# Substitutions in a minibinder against RuvC

The target is the bacterial crossover junction endodeoxyribonuclease RuvC.

Target sequence: MRVLAFDPGFERLGIAIVEKVGGKEVLLHSECVRTSAKLTFPQRLAELGVAVQATIDAWQPGCVAVESVFFEKNAKTAMDVAAVRGMLLYIASSVGLPAHEYTPLQVKVAITGYGKSDKAAIAAMIPRLVTIPEKKRLDDEMDAIAVGLTCLASNKFI

Starting binder sequence: SPPLSPEERKKAGERALEEAELALDHPEIYLEIMPKVTKRIQLHAGDDIDIFRELMQIARYIVVNPGKAEKEEVLERFREVLAR

Folding the sequences together gives this model.
């Protein structure tokens, strides 16, 4: 099973491709996508969508995973993230990919065992859970990997 | 701190299994229980990365399938990995 996972953000969109083969979990791809601040909101959203579609075309995932519940104190940021989530769900549906949602609490407990873990705790745990190349990654990228590993657990491990 | 003895690691595994069963029986509070399970998994596995990863896959399965996980199958798999 191959999962395309997202940490949805407008300024930074975290993307990961994770796969489970024979009970082994692997990271195939991860990145953080940004767009030019000189573009309008619809243009930036379209560029994010192009990047997402290109990732689907390159990796041929079987499903999509995103975090389900989002609370944001800044109303504009919350609306921007909601627009990105809407775009992601639309793209997944338009190409026939099932989409799965996980709460931030589920992801944190699944990855670190502690529901109040910070981003550093998640980032430190991921190399213990899956073999990944040593390199510096943005928190948004690591969060997308975490969502992907949480989604891989949805299927029976037997 | 000194490393756990084999007997202490075995007890950590037994408690992880008991707490996993409790989480499976109580989907309304399972997210409060699972941190204990994960902590016991880390203590049991120690430096054995393969055991750690397999037990953590079972723990994640419980976390994402509240009230849906087949209890007997999950616990049997948990026991199998603990016995290695």
């Amino acid at each position: 099973m191959r999962v395309l996972a997202f940490d949805p953000g407008f300024e930074r969109l975290g993307i990961a491709i994770v796969e489970k083969v024979g009970g082994k979990e692997v990271l195939l791809h991860s990145e953080c996508v940004r767009t030019s601040a000189k573009l309008t909101f619809p243009q930036r959203l379209a560029e994010l969508g192009v990047a997402v579609q290109a990732t689907i075309d390159a990796w041929q995932p079987g499903c999509v995973a995103v975090e389900s519940v989002f609370f944001e104190k800044n109303a504009k940021t919350a609306m921007d993230v909601a627009a990105v989530r809407g775009m992601l769900l639309y793209i997944a549906s338009s190409v026939g990919l099932p989409a799965h949602e996980y709460t931030p609490l589920q992801v944190k407990v699944a990855i670190t065992g502690y529901g109040k873990s910070d981003k550093a705790a998640i980032a430190a745990m991921i190399p213990r859970l899956v073999t990944i190349p040593e390199k510096k990654r943005l928190d948004d990228e690591m969060d997308a990997i975490a969502v992907g590993l949480t989604c891989l657990a949805s299927n029976k491990f037997i | 701190s000194p490393p756990l003895s084999p007997e202490e690691r075995k007890k950590a595994g037994e408690r992880a299994l008991e707490e996993a069963e409790l989480a499976l029986d109580h989907p309304e509070i399972y997210l409060e229980i699972m941190p204990k399970v994960t902590k016991r998994i880390q203590l049991h596995a120690g430096d054995d990365i393969d055991i750690f990863r397999e037990l953590m896959q079972i723990a994640r399965y419980i976390v994402v399938n509240p009230g849906k996980a087949e209890k007997e199958e999950v616990l049997e798999r948990f026991r199998e990995v603990l016995a290695r």

All structures and binding effects described here are computed, and none is measured.

Trial 1. R60K, V64A and N65D alter the binder's third helix. Arg60 forms a salt bridge with target Glu25, Val64 rests against target Tyr102, Thr150, Ala153 and Ser154, and Asn65 grazes the latter two. Computed binding falls sharply. No reliable pose emerges, so the cause is uncertain, although alanine may be too small to cover the surface that valine does.

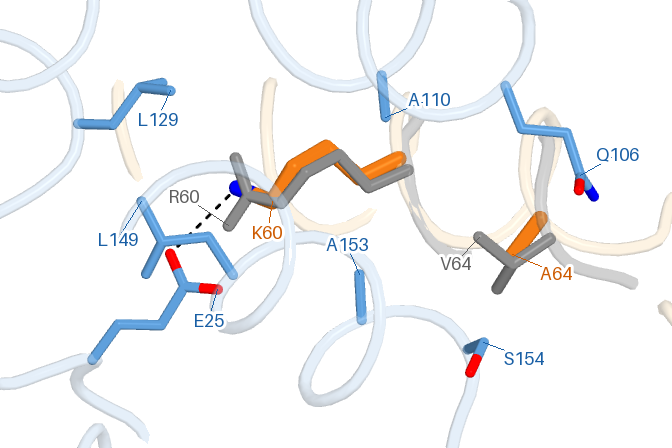
R60K and V64A near target Glu25, Ala110, Ala153 and Ser154, with old side chains gray, new ones orange and target residues blue. Throughout, dashed lines are the polar contacts of just the one model drawn; the description keeps to bonds found in a majority of the models.

Trial 2. R40G and Q42E lie in the second helix, where Arg40 has no lasting target contact and Gln42 only brushes target Thr112, Met125 and Arg128. The modelled interaction gets stronger. Glu42 forms a salt bridge with target Arg128, and nearby packing shifts. Placing a negative charge beside that arginine is the likeliest explanation, though Gly40 may contribute. Both substitutions enter the baseline, the best design so far.

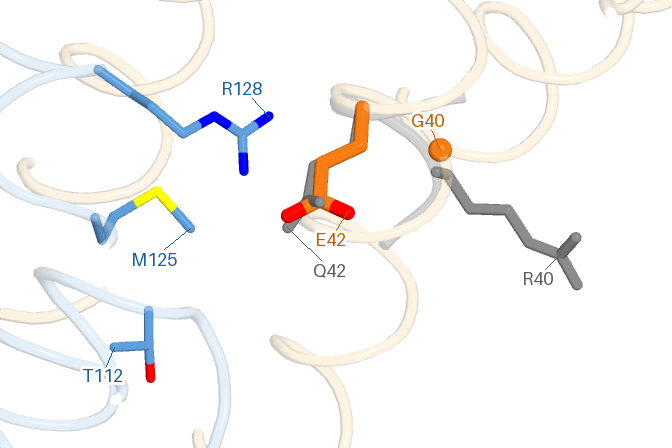
Q42E and R40G, with target Thr112, Met125 and Arg128.

Trial 3. F52L, R53N and R60Q change the third helix. Phe52 lies against target Met125, Arg128 and Leu129, while Arg60 pairs with target Glu25. Arg53 hydrogen-bonds to the target backbone from Pro127 to Val130, and to Thr131. Computed binding goes down steeply. Leu52 hardly reaches the target, Asn53 loses contact, and Gln60 trades the salt bridge for a hydrogen bond to the backbone of target Ala110. The Glu42 salt bridge also disappears. The smaller side chains at 52 and 53 probably cannot span the gap.

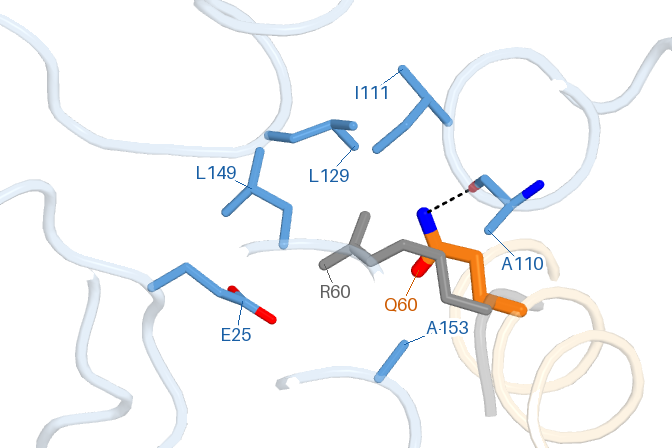
R60Q, with target Glu25, Ala110 and Ile111.

Trial 4. F52V and R53Q replace the same phenylalanine and arginine at target residues 125–131, and Y61F replaces a third-helix tyrosine that skims target Ala153 and Asn155. The modelled interaction becomes much weaker. Val52 scarcely meets target Arg128, Gln53 touches Leu129 without the former hydrogen bonds, and Glu42 loses its salt bridge. Phe61 gains packing on target Ser154 and Ile158, which apparently cannot offset these losses.

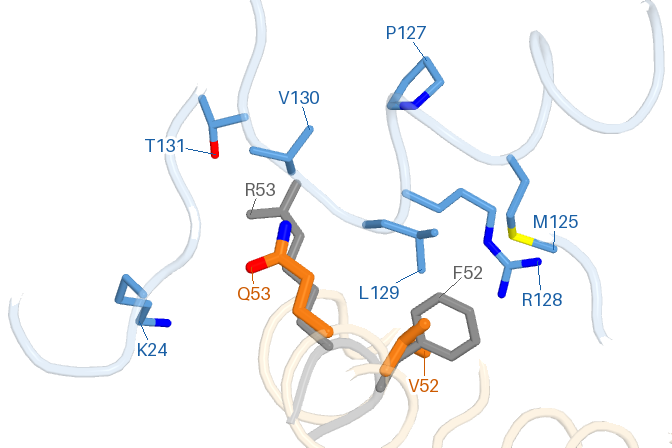
R53Q and F52V, with target Met125 and Pro127 through Thr131.

Trial 5. F52V and V64A shrink the side chains facing target Met125, Arg128 and Leu129 and target Tyr102, Ala153 and Ser154, respectively. E73D shortens a fourth-helix residue with no steady contact. There is a large drop in computed binding, and the binder's placement becomes uncertain. Thinning the hydrophobic packing at two separate sites is a plausible cause.

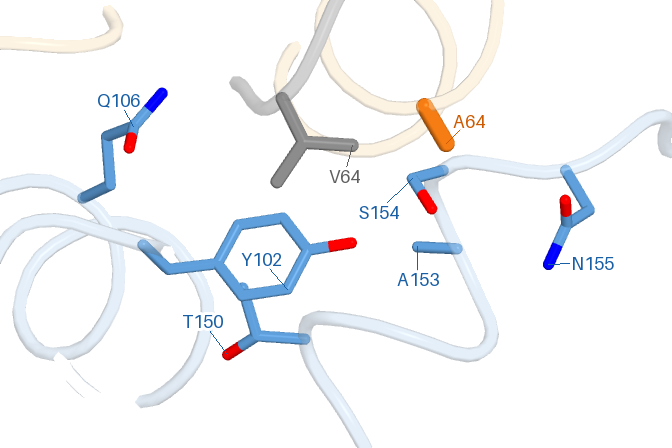
V64A, laid onto the earlier design's pose, with target Tyr102, Thr150, Ala153 and Ser154.

Trial 6. K39S, R53E and Y61M are tested together. Lys39, in the second helix, grazes target Tyr114, Arg53 bonds to the target's 127–131 stretch, and Tyr61 lightly touches Ala153 and Asn155. The modelled interaction weakens greatly. The binder adopts a different pose in which none of the new residues holds a contact. Glutamate cannot donate hydrogen bonds to backbone carbonyls as arginine can, which may explain the shift.

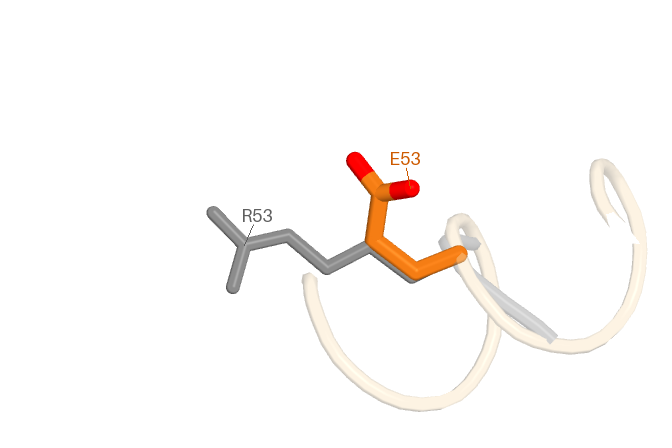
R53E, with the old binder laid onto the new pose and no target residue close enough to draw.

Trial 7. R53K keeps the positive charge facing target residues 127–131. E73V and R77V alter the fourth helix, where Glu73 makes no steady contact and Arg77 brushes target Ile158. Computed binding goes far down. Lys53 still lies along target Arg128 and Leu129 but makes none of the hydrogen bonds, while Val77 and Ile58 gain contact with target Phe157. Charge alone seems insufficient at 53, where arginine's broad guanidinium group can reach several acceptors at once.

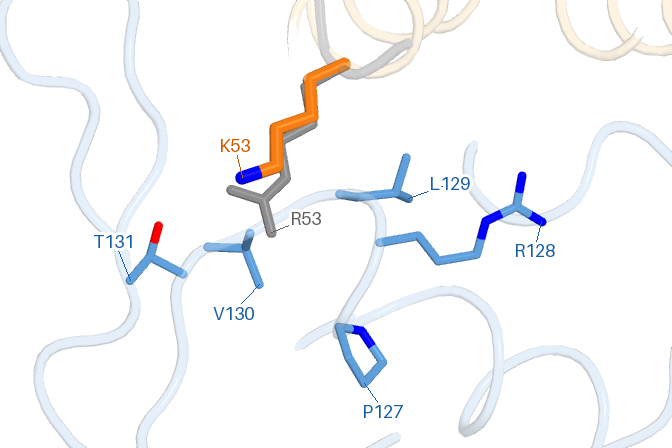
R53K, with target Pro127 through Thr131.

Trial 8. A16G and I29G change residues without steady target contacts, in the first helix and the following loop. T38V changes a second-helix residue resting on target Gly113. The modelled interaction strengthens. Val38 keeps that contact, Pro35 joins it, and Tyr30 replaces Leu31 against target Val109. Exchanging a hydroxyl for a methyl may suit a spot where threonine shows no hydrogen bond, but the glycines could also help the helix settle. All three are carried forward.

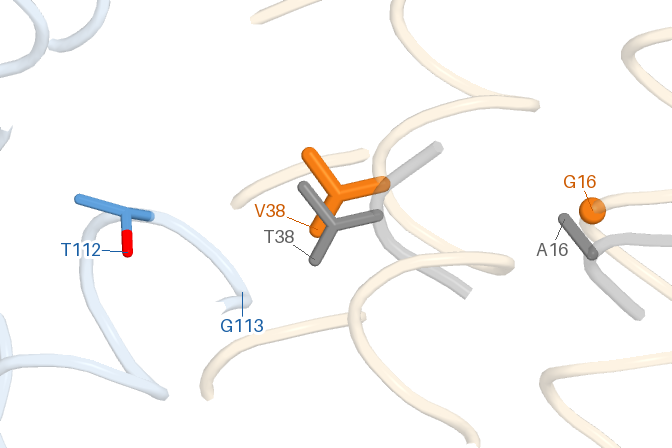
T38V and A16G, with target Thr112 and Gly113.

Trial 9. E42Y and R60N replace the salt-bridge partners of target Arg128 and Glu25, and Y61I replaces the light contact with target Ala153 and Asn155. Computed binding drops heavily. No dependable pose remains to inspect, but removing both charge pairs together may be responsible.

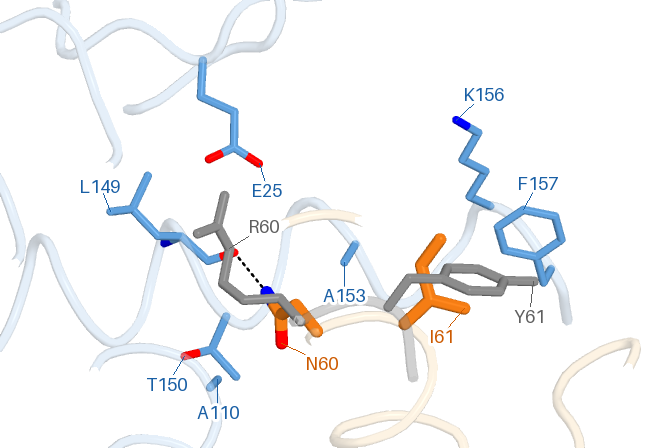
R60N and Y61I, with target Glu25, Ala110, Ala153 and Phe157.

Trial 10. I49L changes a third-helix residue lying against target Arg128, and R77I changes one that grazes target Ile158. Computed binding stays about level. Leu49 makes only slight contact with Arg128, while Ile77 settles against target Phe157. Either these contacts matter little or the changes cancel. The baseline is retained.

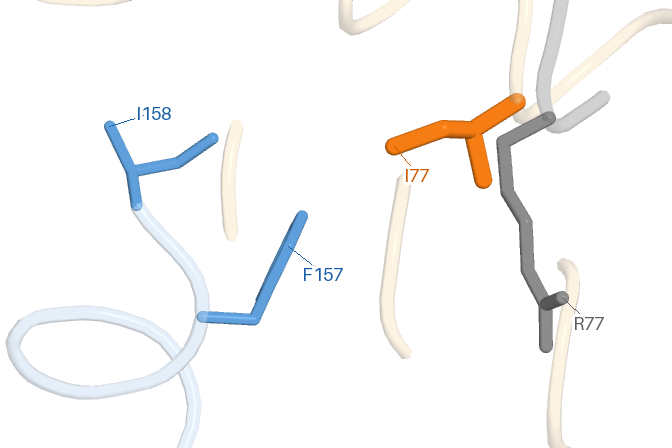
R77I, with target Phe157 and Ile158.

Trial 11. I49Y, Y61N and N65Q span the third helix. Ile49 contacts target Arg128, Tyr61 skims Ala153 and Asn155, and Asn65 hydrogen-bonds to the backbone of Ala153. The modelled interaction is much weaker. Tyr49 makes no lasting contact, Asn61 hardly touches the target, and Gln65 bonds to the backbone of target Ser154 instead. Tyrosine may fit poorly where an aliphatic residue sat, though these modest contact changes do not clearly explain so large a loss.

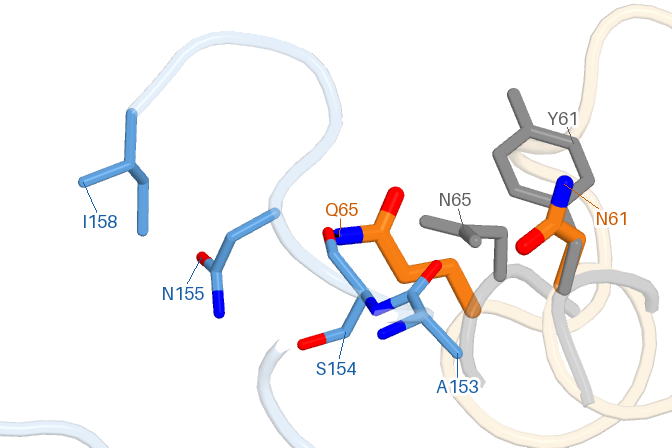
Y61N and N65Q, with target Ala153, Ser154, Asn155 and Ile158.

Trial 12. R9K and K11A fall in the first helix, and P66I in the loop after the third. None of the old residues steadily touches the target. Computed binding goes up. The new residues make no steady contact either, so any explanation is indirect, perhaps involving the binder's own fold. All three join the baseline.

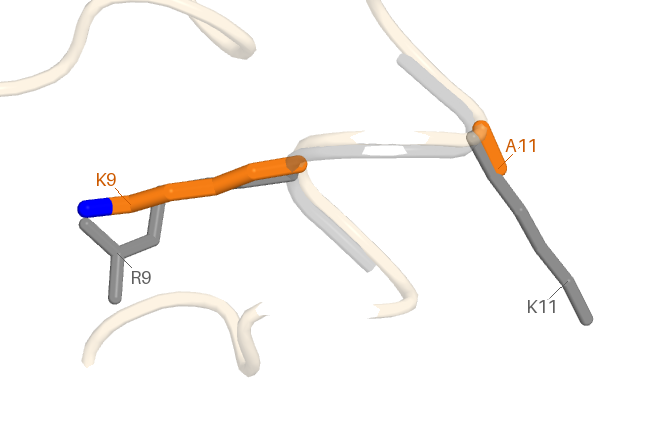
R9K and K11A, with no target residue close enough to draw.

Trial 13. R53Y, Y61W and E70W introduce bulky aromatics. Arg53 bonds to the target's 127–131 stretch, Tyr61 now lies against target Asn155, Lys156 and Phe157, and the loop residue Glu70 pairs with Lys156. A large fall in computed binding follows, with no trustworthy pose. Tyrosine probably cannot reproduce arginine's hydrogen bonds, and the tryptophans may crowd the interface.

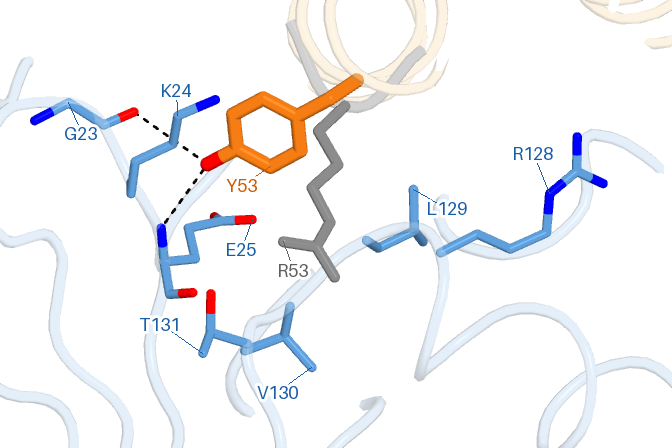
R53Y, with target Glu25 and Arg128 through Thr131.

Trial 14. M34Q replaces a second-helix contact with target Val109. M56R and R60S replace third-helix residues that touch target Leu129 and pair with Glu25, respectively. The modelled interaction is essentially unchanged. Gln34 still meets Val109, and Arg56 keeps the Leu129 contact while hydrogen-bonding to the backbone of target Ala110 and Ile111. Ser60 also bonds to the Ala110 backbone. These bonds may compensate for the lost salt bridge and lost packing near target Gly113, so Arg60 is replaceable in this setting. The baseline stands.

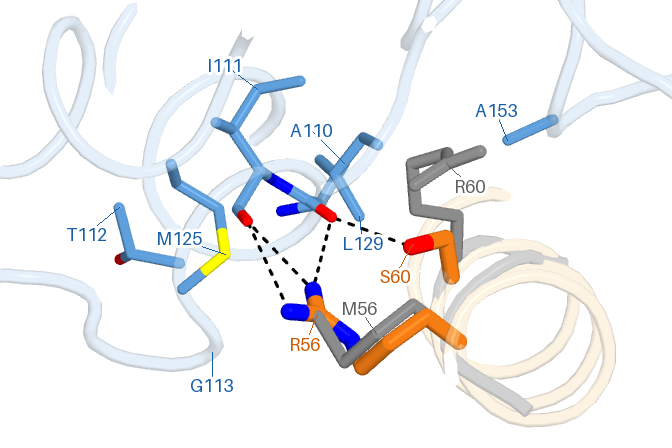
M56R and R60S, with target Ala110, Ile111 and Leu129.

Trial 15. Q57R, I58Y and Y61F alter the third helix. Gln57 bonds to the backbone of target Gly23 and touches Glu25, Ile58 meets Phe157, and Tyr61 covers Asn155 through Phe157. Computed binding holds roughly steady. Arg57 keeps the hydrogen bond and adds a salt bridge to Glu25, while Tyr58 loses contact and Phe61 only grazes the target. The new charge pair may balance the lost packing. None is carried forward.

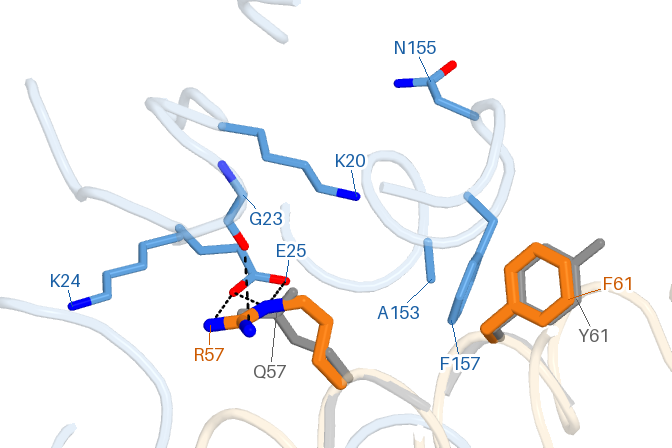
Q57R and Y61F, with target Gly23, Glu25, Asn155 and Phe157.

Trial 16. D50N, R53K and M56F sit in the third helix. Asp50 brushes target Lys24, Arg53 bonds to the 127–131 stretch, and Met56 touches Leu129. The modelled interaction gets far weaker. Asn50 has no steady contact, and Phe56 extends its packing to target Ile111 and Thr112 while Pro35 and Val38 lose contacts nearby. Lys53 again packs without hydrogen bonding, the likeliest source of the loss given trial 7.

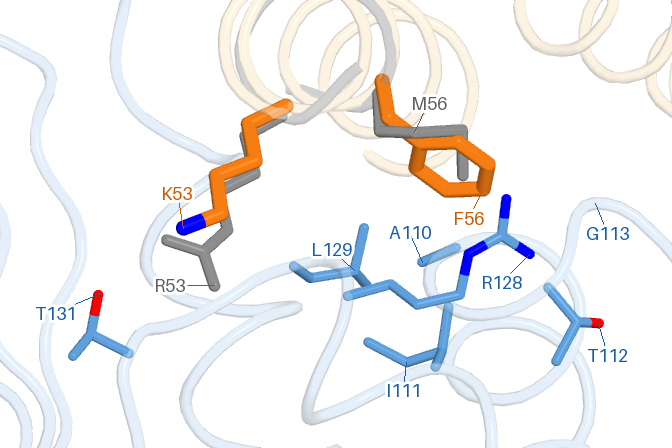
R53K and M56F, with target Ile111, Thr112, Arg128, Leu129 and Thr131.

The best design is the baseline from trial 12, carrying R9K, K11A, A16G, I29G, T38V, R40G, Q42E and P66I. Its computed binding is far above that of the starting design, and its interface is predicted with confidence.

Final binder sequence: SPPLSPEEKKAAGERGLEEAELALDHPEGYLEIMPKVVKGIELHAGDDIDIFRELMQIARYIVVNIGKAEKEEVLERFREVLAR

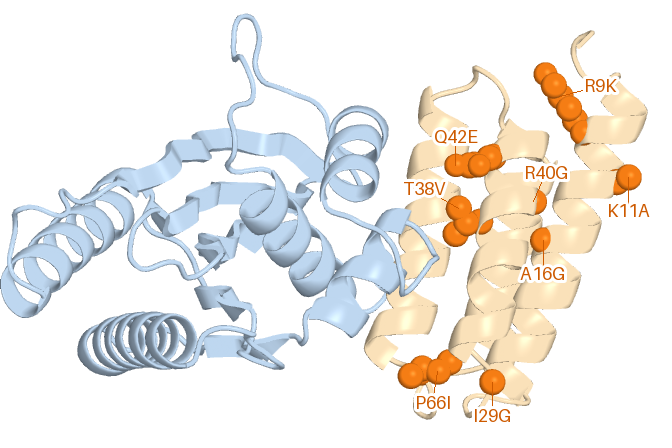
The whole final complex, with the target pale blue, the binder pale orange and side chains that differ from the start as orange spheres.

The predictions favor, above all, arginine at binder position 53, hydrogen-bonding to the target's 127–131 stretch. Every variant without it has much weaker computed binding, including those with lysine. They also favor phenylalanine at 52 against target Met125, Arg128 and Leu129, valine at 64 against target Ala153 and Ser154, and glutamate at 42 opposite target Arg128. Valine at 38 appears to suit target Thr112 and Gly113. Since no substitution is tested alone, each assignment is an inference.

Elsewhere the predictions allow more latitude. Position 49 accepts isoleucine or leucine, 61 tyrosine or phenylalanine, and 77 arginine or isoleucine. Arg60 pairs with target Glu25, and its replacement is tolerated only in the variant that adds Arg56 and new backbone hydrogen bonds. The changes to avoid are replacing Arg53, shrinking Phe52 or Val64, and removing the salt bridges to target Arg128 and Glu25 together.